# Fitting a helical minibinder to a pentapeptide repeat protein

This site mixes aromatic and aliphatic side chains with polar groups and loop backbone, so a binder has to cover greasy surface without stranding hydrogen-bonding partners. The target is a pentapeptide repeat-containing protein from Verrucomicrobiota, possibly just one domain, and the binder has 84 residues. All structures and effects here come from a prediction model, so real binding may differ.

Target sequence: MKISNNNFANEEVVLDFHEYESCQFTNCRFVVLGYGPFALNQCEVVNCEFTFAGPAASTIQTMTTIYHNIGEQGKQLIEGTFDSIRNAGANKPA

Starting binder: SLSALEYIKIFLSLAQEYFLVFQEKYFDENGVQTKEISKKDEELESEKESAVSRFQYYVEEEDKEGMKKVIEDIKKLLEELKNS

Modelled complex:
Amino acid sequence: MKISNNNFANEEVVLDFHEYESCQFTNCRFVVLGYGPFALNQCEVVNCEFTFAGPAASTIQTMTTIYHNIGEQGKQLIEGTFDSIRNAGANKPA
Amino acid sequence: SLSALEYIKIFLSLAQEYFLVFQEKYFDENGVQTKEISKKDEELESEKESAVSRFQYYVEEEDKEGMKKVIEDIKKLLEELKNS
């Protein structure tokens, strides 16, 4: 759902299923639940934070469990995931 | 009839309630699984994932009737999860 040319201040913004275009956000808490895609296109973002909740938070918890509780292979898997994130735009395997 | 944004808000509320009920049934506060997930609830989870995918499609198509239908589907899945 596209939302254009709007200003948001001092509020919580649930991002799932929203495409913001040419919007301004000031002192907002963005919430990503992981149920649907979102986009922030040509937006000005000032003093905002991202928070993961719901299934997105569960994914972070799962990554933590893999890193700490499955031994060296688990650590390498999570480090490889972050290597892929750092190398986004590079067409190489982890 | 409701706007597409109102349907999105309703869907996200129901999906989040489903998530919280499932977590309470099978996981402790530290995210550690506390009992085996039943076959019925595994089937419900598969149906819920399908509902989420269909909702995304209907949002992309701006199909409010499709959104409404998926909302009714996830309401039923939530009730089944609570009673299983």

Each mutant is made from, and compared with, the incumbent, the best design so far. Replacements are always in the binder.

## I8F

I8, on the binder's first helix, rests against target M1 and F17. Phenylalanine here is strongly disfavored by the calculation. No reliable complex emerges, perhaps because the ring is too bulky for the space isoleucine fills.

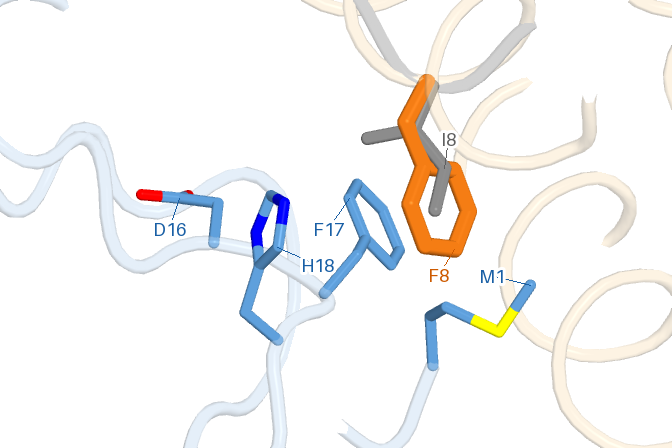
I8F overlaid on the earlier pose near target M1, D16, F17 and H18, with the old side chain gray, the new one orange and target residues blue. Each close-up shows one of several predicted models, with close polar atoms joined by dashes; the description keeps to bonds found in a majority of the models.

## I8Q, Q23D and Q56Y

Besides I8, this mutant alters Q23, which grazes target S58, and Q56, which lies against target F17 and P37 from the second helix. The calculation heavily disfavors the combination and cannot place it confidently. Making position 8 polar is a plausible cause, but the replacements cannot be judged separately.

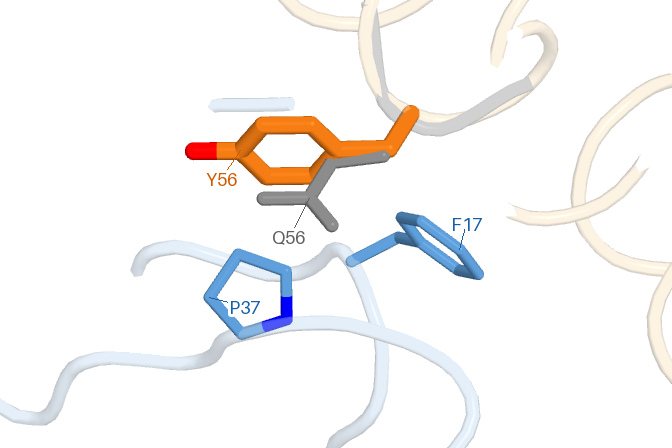
Q56Y overlaid on the earlier pose beside target F17 and P37.

## Q16L

Q16, on the first helix, brushes target L33, Y35, G54 and P55. Leucine is disfavored by a wide margin, with no dependable pose. Added hydrophobicity is evidently not enough, and its branched shape may fit poorly.

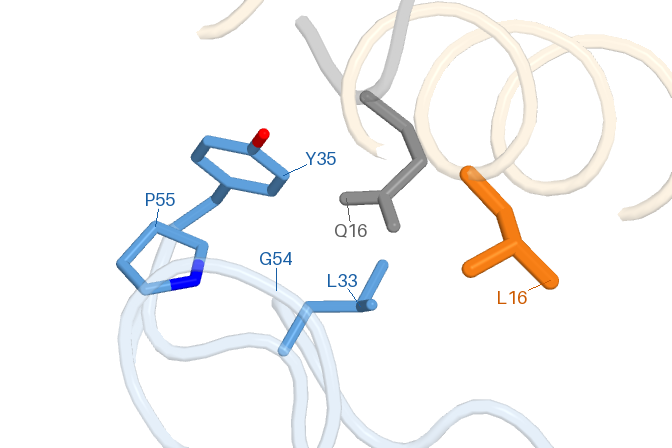
Q16L with target L33, Y35, G54 and P55.

## Q23S

Q23, farther along that helix, only just reaches target S58. The calculation disfavors serine, and the pose becomes uncertain. So marginal a contact does not explain the loss.

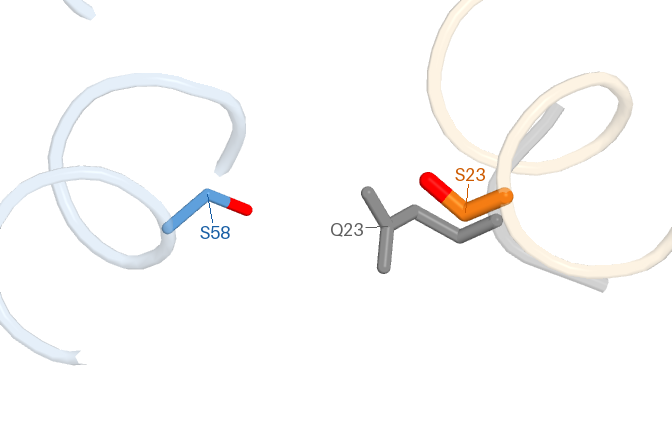
Q23S beside target S58.

## F19Q

The ring of F19, on the first helix, covers target G54, P55 and S58. With glutamine, the mutant is sharply disfavored and has no settled pose. A flexible amide is probably a poor substitute for a flat ring against glycine and proline.

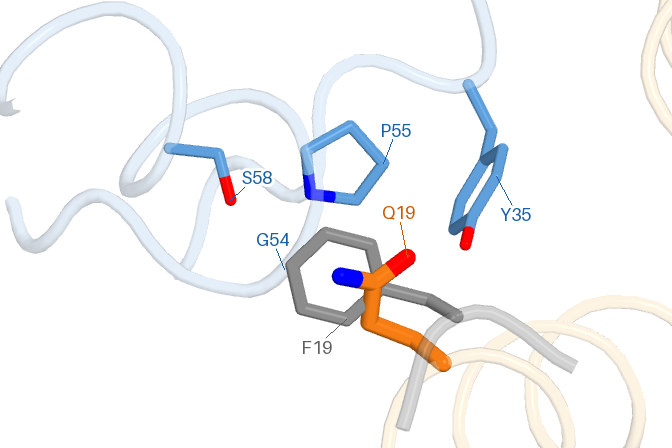
F19Q with target Y35, G54, P55 and S58.

## F19K

Lysine now replaces the same ring over target G54, P55 and S58. This too is strongly disfavored, leaving no trustworthy complex. Its methylene groups apparently cannot stand in for an aromatic face, and its charge may be costly to bury.

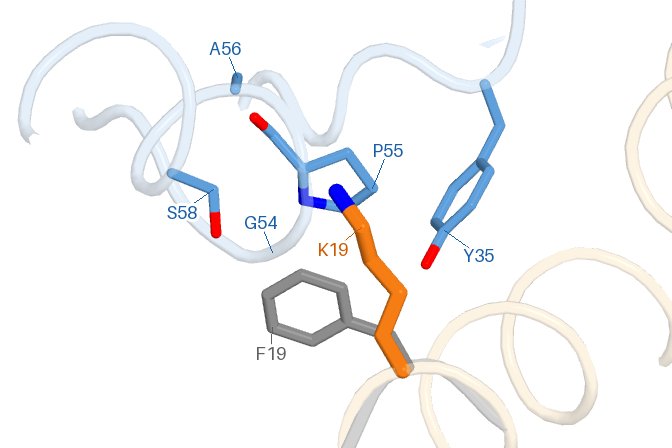
F19K overlaid on the earlier pose near target Y35, G54, P55 and S58.

## Q56G

Glycine removes the side chain that Q56 lays against target F17 and P37. The calculation favors this mutant, which becomes the incumbent. G56 only skims F17, and the P37 contact is gone. Glycine usually destabilizes helices, so the gain may reflect relief of crowding around the target's ring.

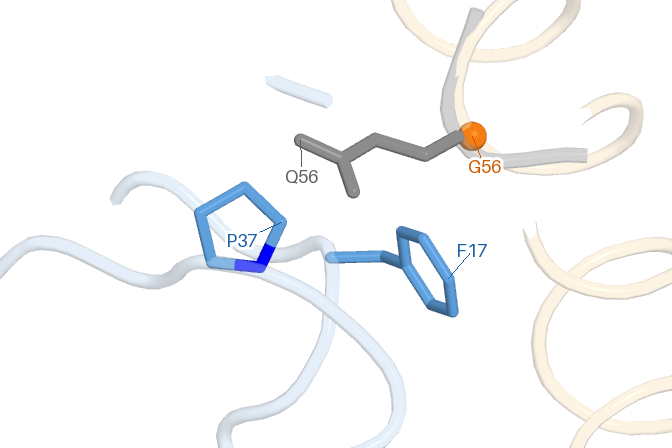
Q56G with target F17 and P37.

## A15Y

A15, on the first helix, sits against target Y35 and hydrogen-bonds to it through its own backbone. Tyrosine is heavily disfavored, and no convincing pose remains. A large side chain likely prevents the close approach that bond requires.

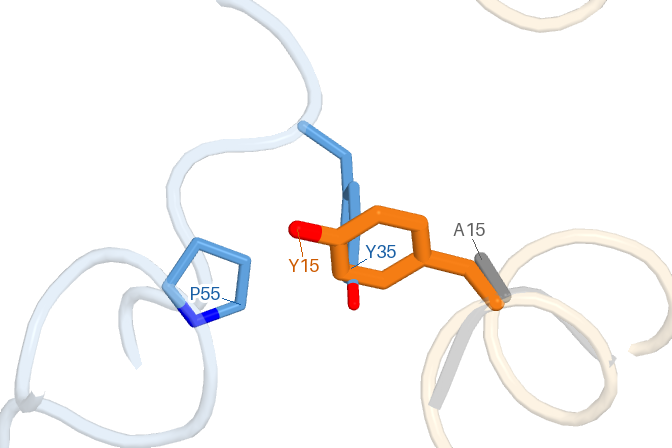
A15Y overlaid on the earlier pose near target Y35 and P55.

## Q16M, F19Y and T34I

In the incumbent, Q16 hydrogen-bonds to target Y35, F19 covers target G54, P55 and S58, and T34, in a binder loop, has no lasting target contact. Together the replacements are favored by the calculation, and all are carried forward.

M16 trades the hydrogen bond for packing against L33, Y35 and G54, where an unbranched chain may settle more easily than leucine. Y19 keeps a ring on G54 and P55 while adding hydrogen bonds to the G54 backbone and S58. I34 still makes no steady contact. The changes at 16 and 19 both make chemical sense, but no single replacement can take the credit.

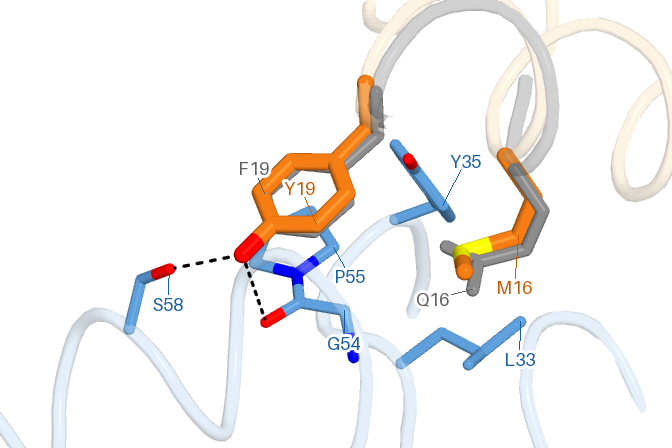
F19Y and Q16M with target L33, Y35, G54, P55 and S58.

## I8M

Methionine takes the place of I8 against target M1 and F17. The result is strongly disfavored, without a credible pose. Since phenylalanine also fails, this spot seems to need isoleucine's compact, branched shape as well as its hydrophobicity.

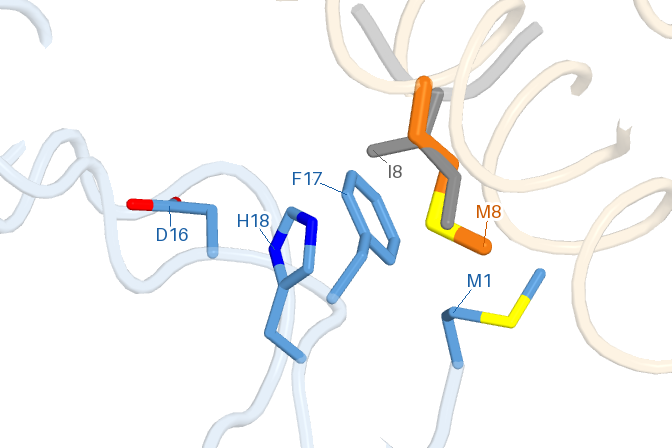
I8M with target M1, D16, F17 and H18.

## A15I

Isoleucine enlarges A15, whose methyl group and backbone both meet target Y35. The calculation sharply disfavors it and finds no firm placement. Even a medium-sized side chain probably pushes the helix away from Y35.

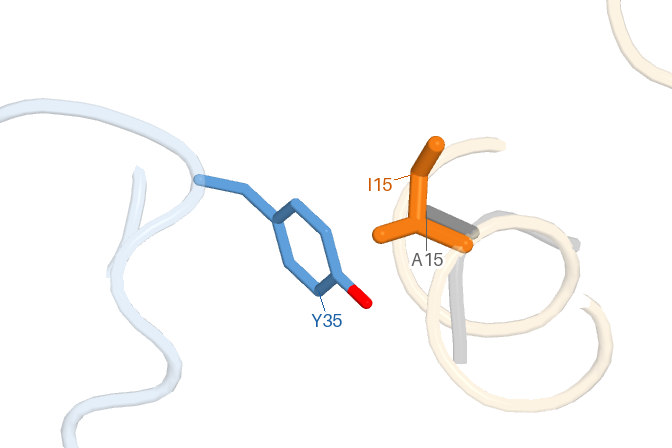
A15I overlaid on the earlier pose beside target Y35.

## L5E

Near the start of the first helix, L5 leans on target M1 and I3. Glutamate is favored by the calculation and joins the incumbent. E5 stays against M1 and now packs on and hydrogen-bonds to target H18, although its own I3 contact and binder A4's contact with M1 are lost. The likely advantage is a side chain with a nonpolar stem for the methionine and a polar tip for the histidine.

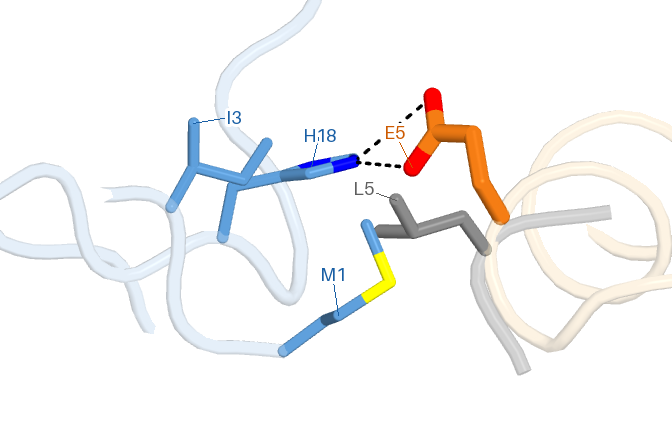
L5E with target M1, I3 and H18.

## M16W, Y19L and V52I

M16 lies on target L33, Y35 and G54, Y19 engages target G54, P55 and S58, and V52 meets target Y35 from the second helix. This mutant is disfavored by a large margin and cannot be positioned reliably. Losing the ring and hydroxyl at 19 could be responsible, as could crowding around Y35 from the other replacements.

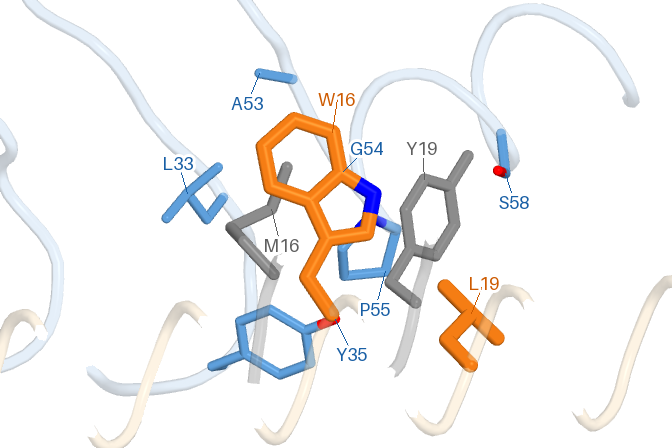
M16W and Y19L with target L33, Y35, G54, P55 and S58.

## E5L, V52W and G56T

Here the starting residues are E5, against target M1 and H18, V52, against target Y35, and G56, just reaching target F17. The calculation strongly disfavors the set, and the pose is unresolved. Leucine cannot keep the H18 hydrogen bond, but earlier incumbents managed with it, so added bulk on the second helix may contribute.

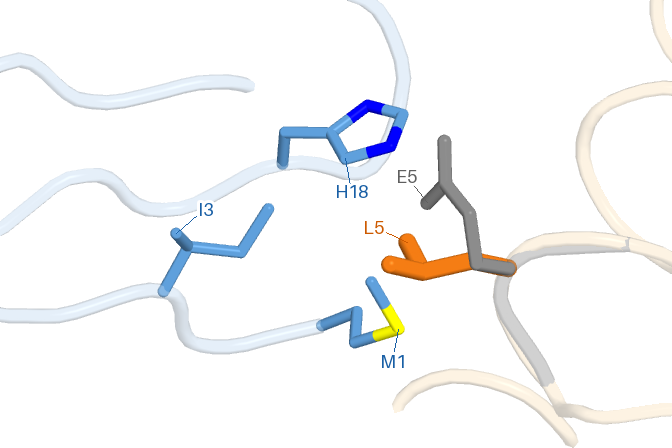
E5L overlaid on the earlier pose near target M1, I3 and H18.

## F11N

F11, on the first helix, meets target F17 in an aromatic pairing. Asparagine is heavily disfavored, with no dependable complex. A short polar side chain presumably leaves part of the target's ring uncovered.

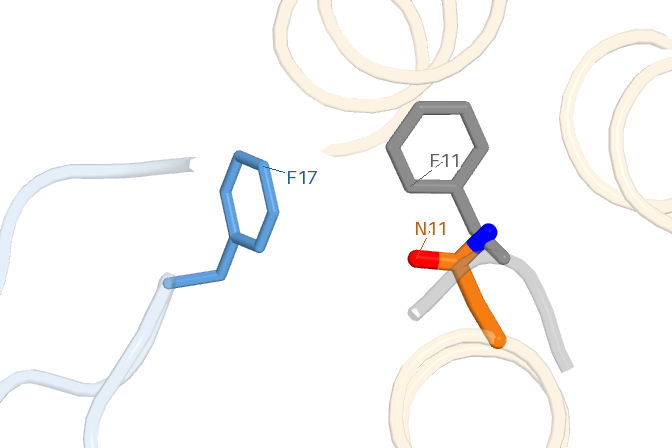
F11N beside target F17.

## E5V

Valine replaces the glutamate that touches target M1 and hydrogen-bonds to target H18. The mutant is disfavored by the calculation. V5 makes only glancing contact with target M1, I3 and H18, and binder A4 returns to M1. Valine seems too short to pack well, and it cannot supply the hydrogen bond.

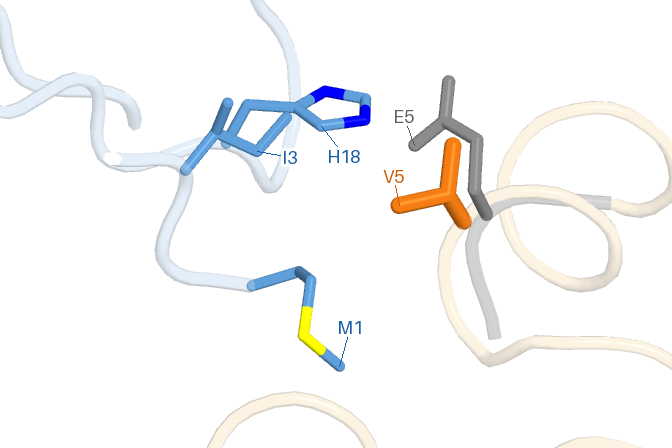
E5V with target M1, I3 and H18.

## A15T

Threonine adds a methyl and a hydroxyl to A15, next to target Y35. The calculation strongly disfavors even this modest enlargement and gives no secure pose. With tyrosine and isoleucine also failing, lack of room is the simplest explanation.

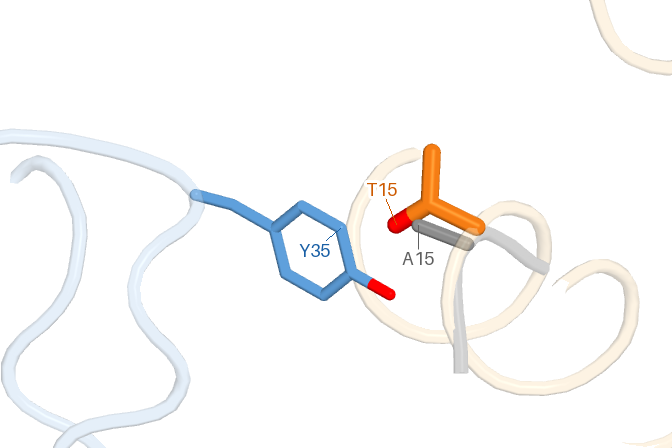
A15T beside target Y35.

## F11K

Lysine replaces the F11 ring that rests on target F17. It is sharply disfavored, again without a reliable placement. Long or short, the polar substitutes tried here appear unable to replace the ring-to-ring packing.

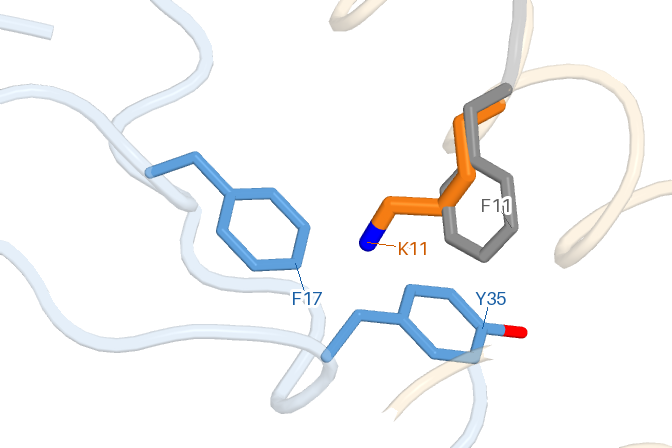
F11K overlaid on the earlier pose near target F17 and Y35.

## The resulting design

The best design overall carries L5E, Q16M, F19Y, T34I and Q56G. The calculation strongly favors it over the start and predicts its interface with confidence.

Final binder: SLSAEEYIKIFLSLAMEYYLVFQEKYFDENGVQIKEISKKDEELESEKESAVSRFGYYVEEEDKEGMKKVIEDIKKLLEELKNS

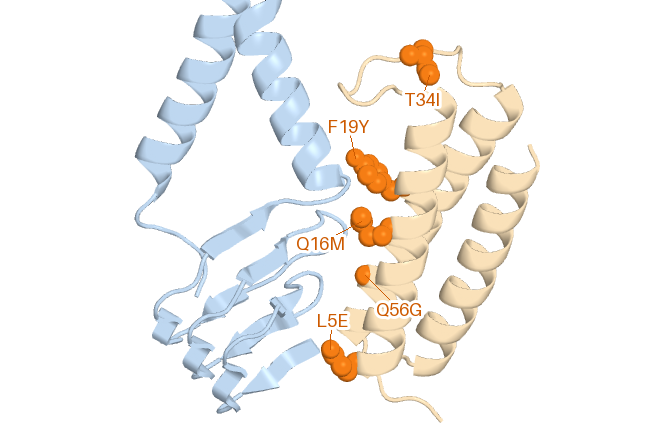
The final complex, with the target pale blue, the binder pale orange and side chains that differ from the start as orange spheres.

## What this target wants from a binder

The predictions favor nonpolar cover for target F17, supplied by binder I8, F11, L12, F55 and V59. Isoleucine at 8 and the ring at 11 beat every alternative tried, while 12, 55 and 59 are untested. Nearby, glycine at 56 is preferred to glutamine.

Target Y35 is met by binder L12, A15, M16 and V52. The model favors a small residue at 15, probably to preserve the backbone hydrogen bond. Methionine at 16 and tyrosine at 19 are favored as part of one combination, with the tyrosine offering both a ring and hydrogen bonds to the target's G54, P55 and S58 patch. At the other end of the helix, glutamate at 5 is preferred for reaching target H18.

The predictions argue against enlarging 15, reshaping 8, putting leucine at 16 or serine at 23, and exchanging the rings at 11 or 19 for flexible polar side chains. Extra bulk at 52 and 56 is suspect, though it appears only alongside other replacements.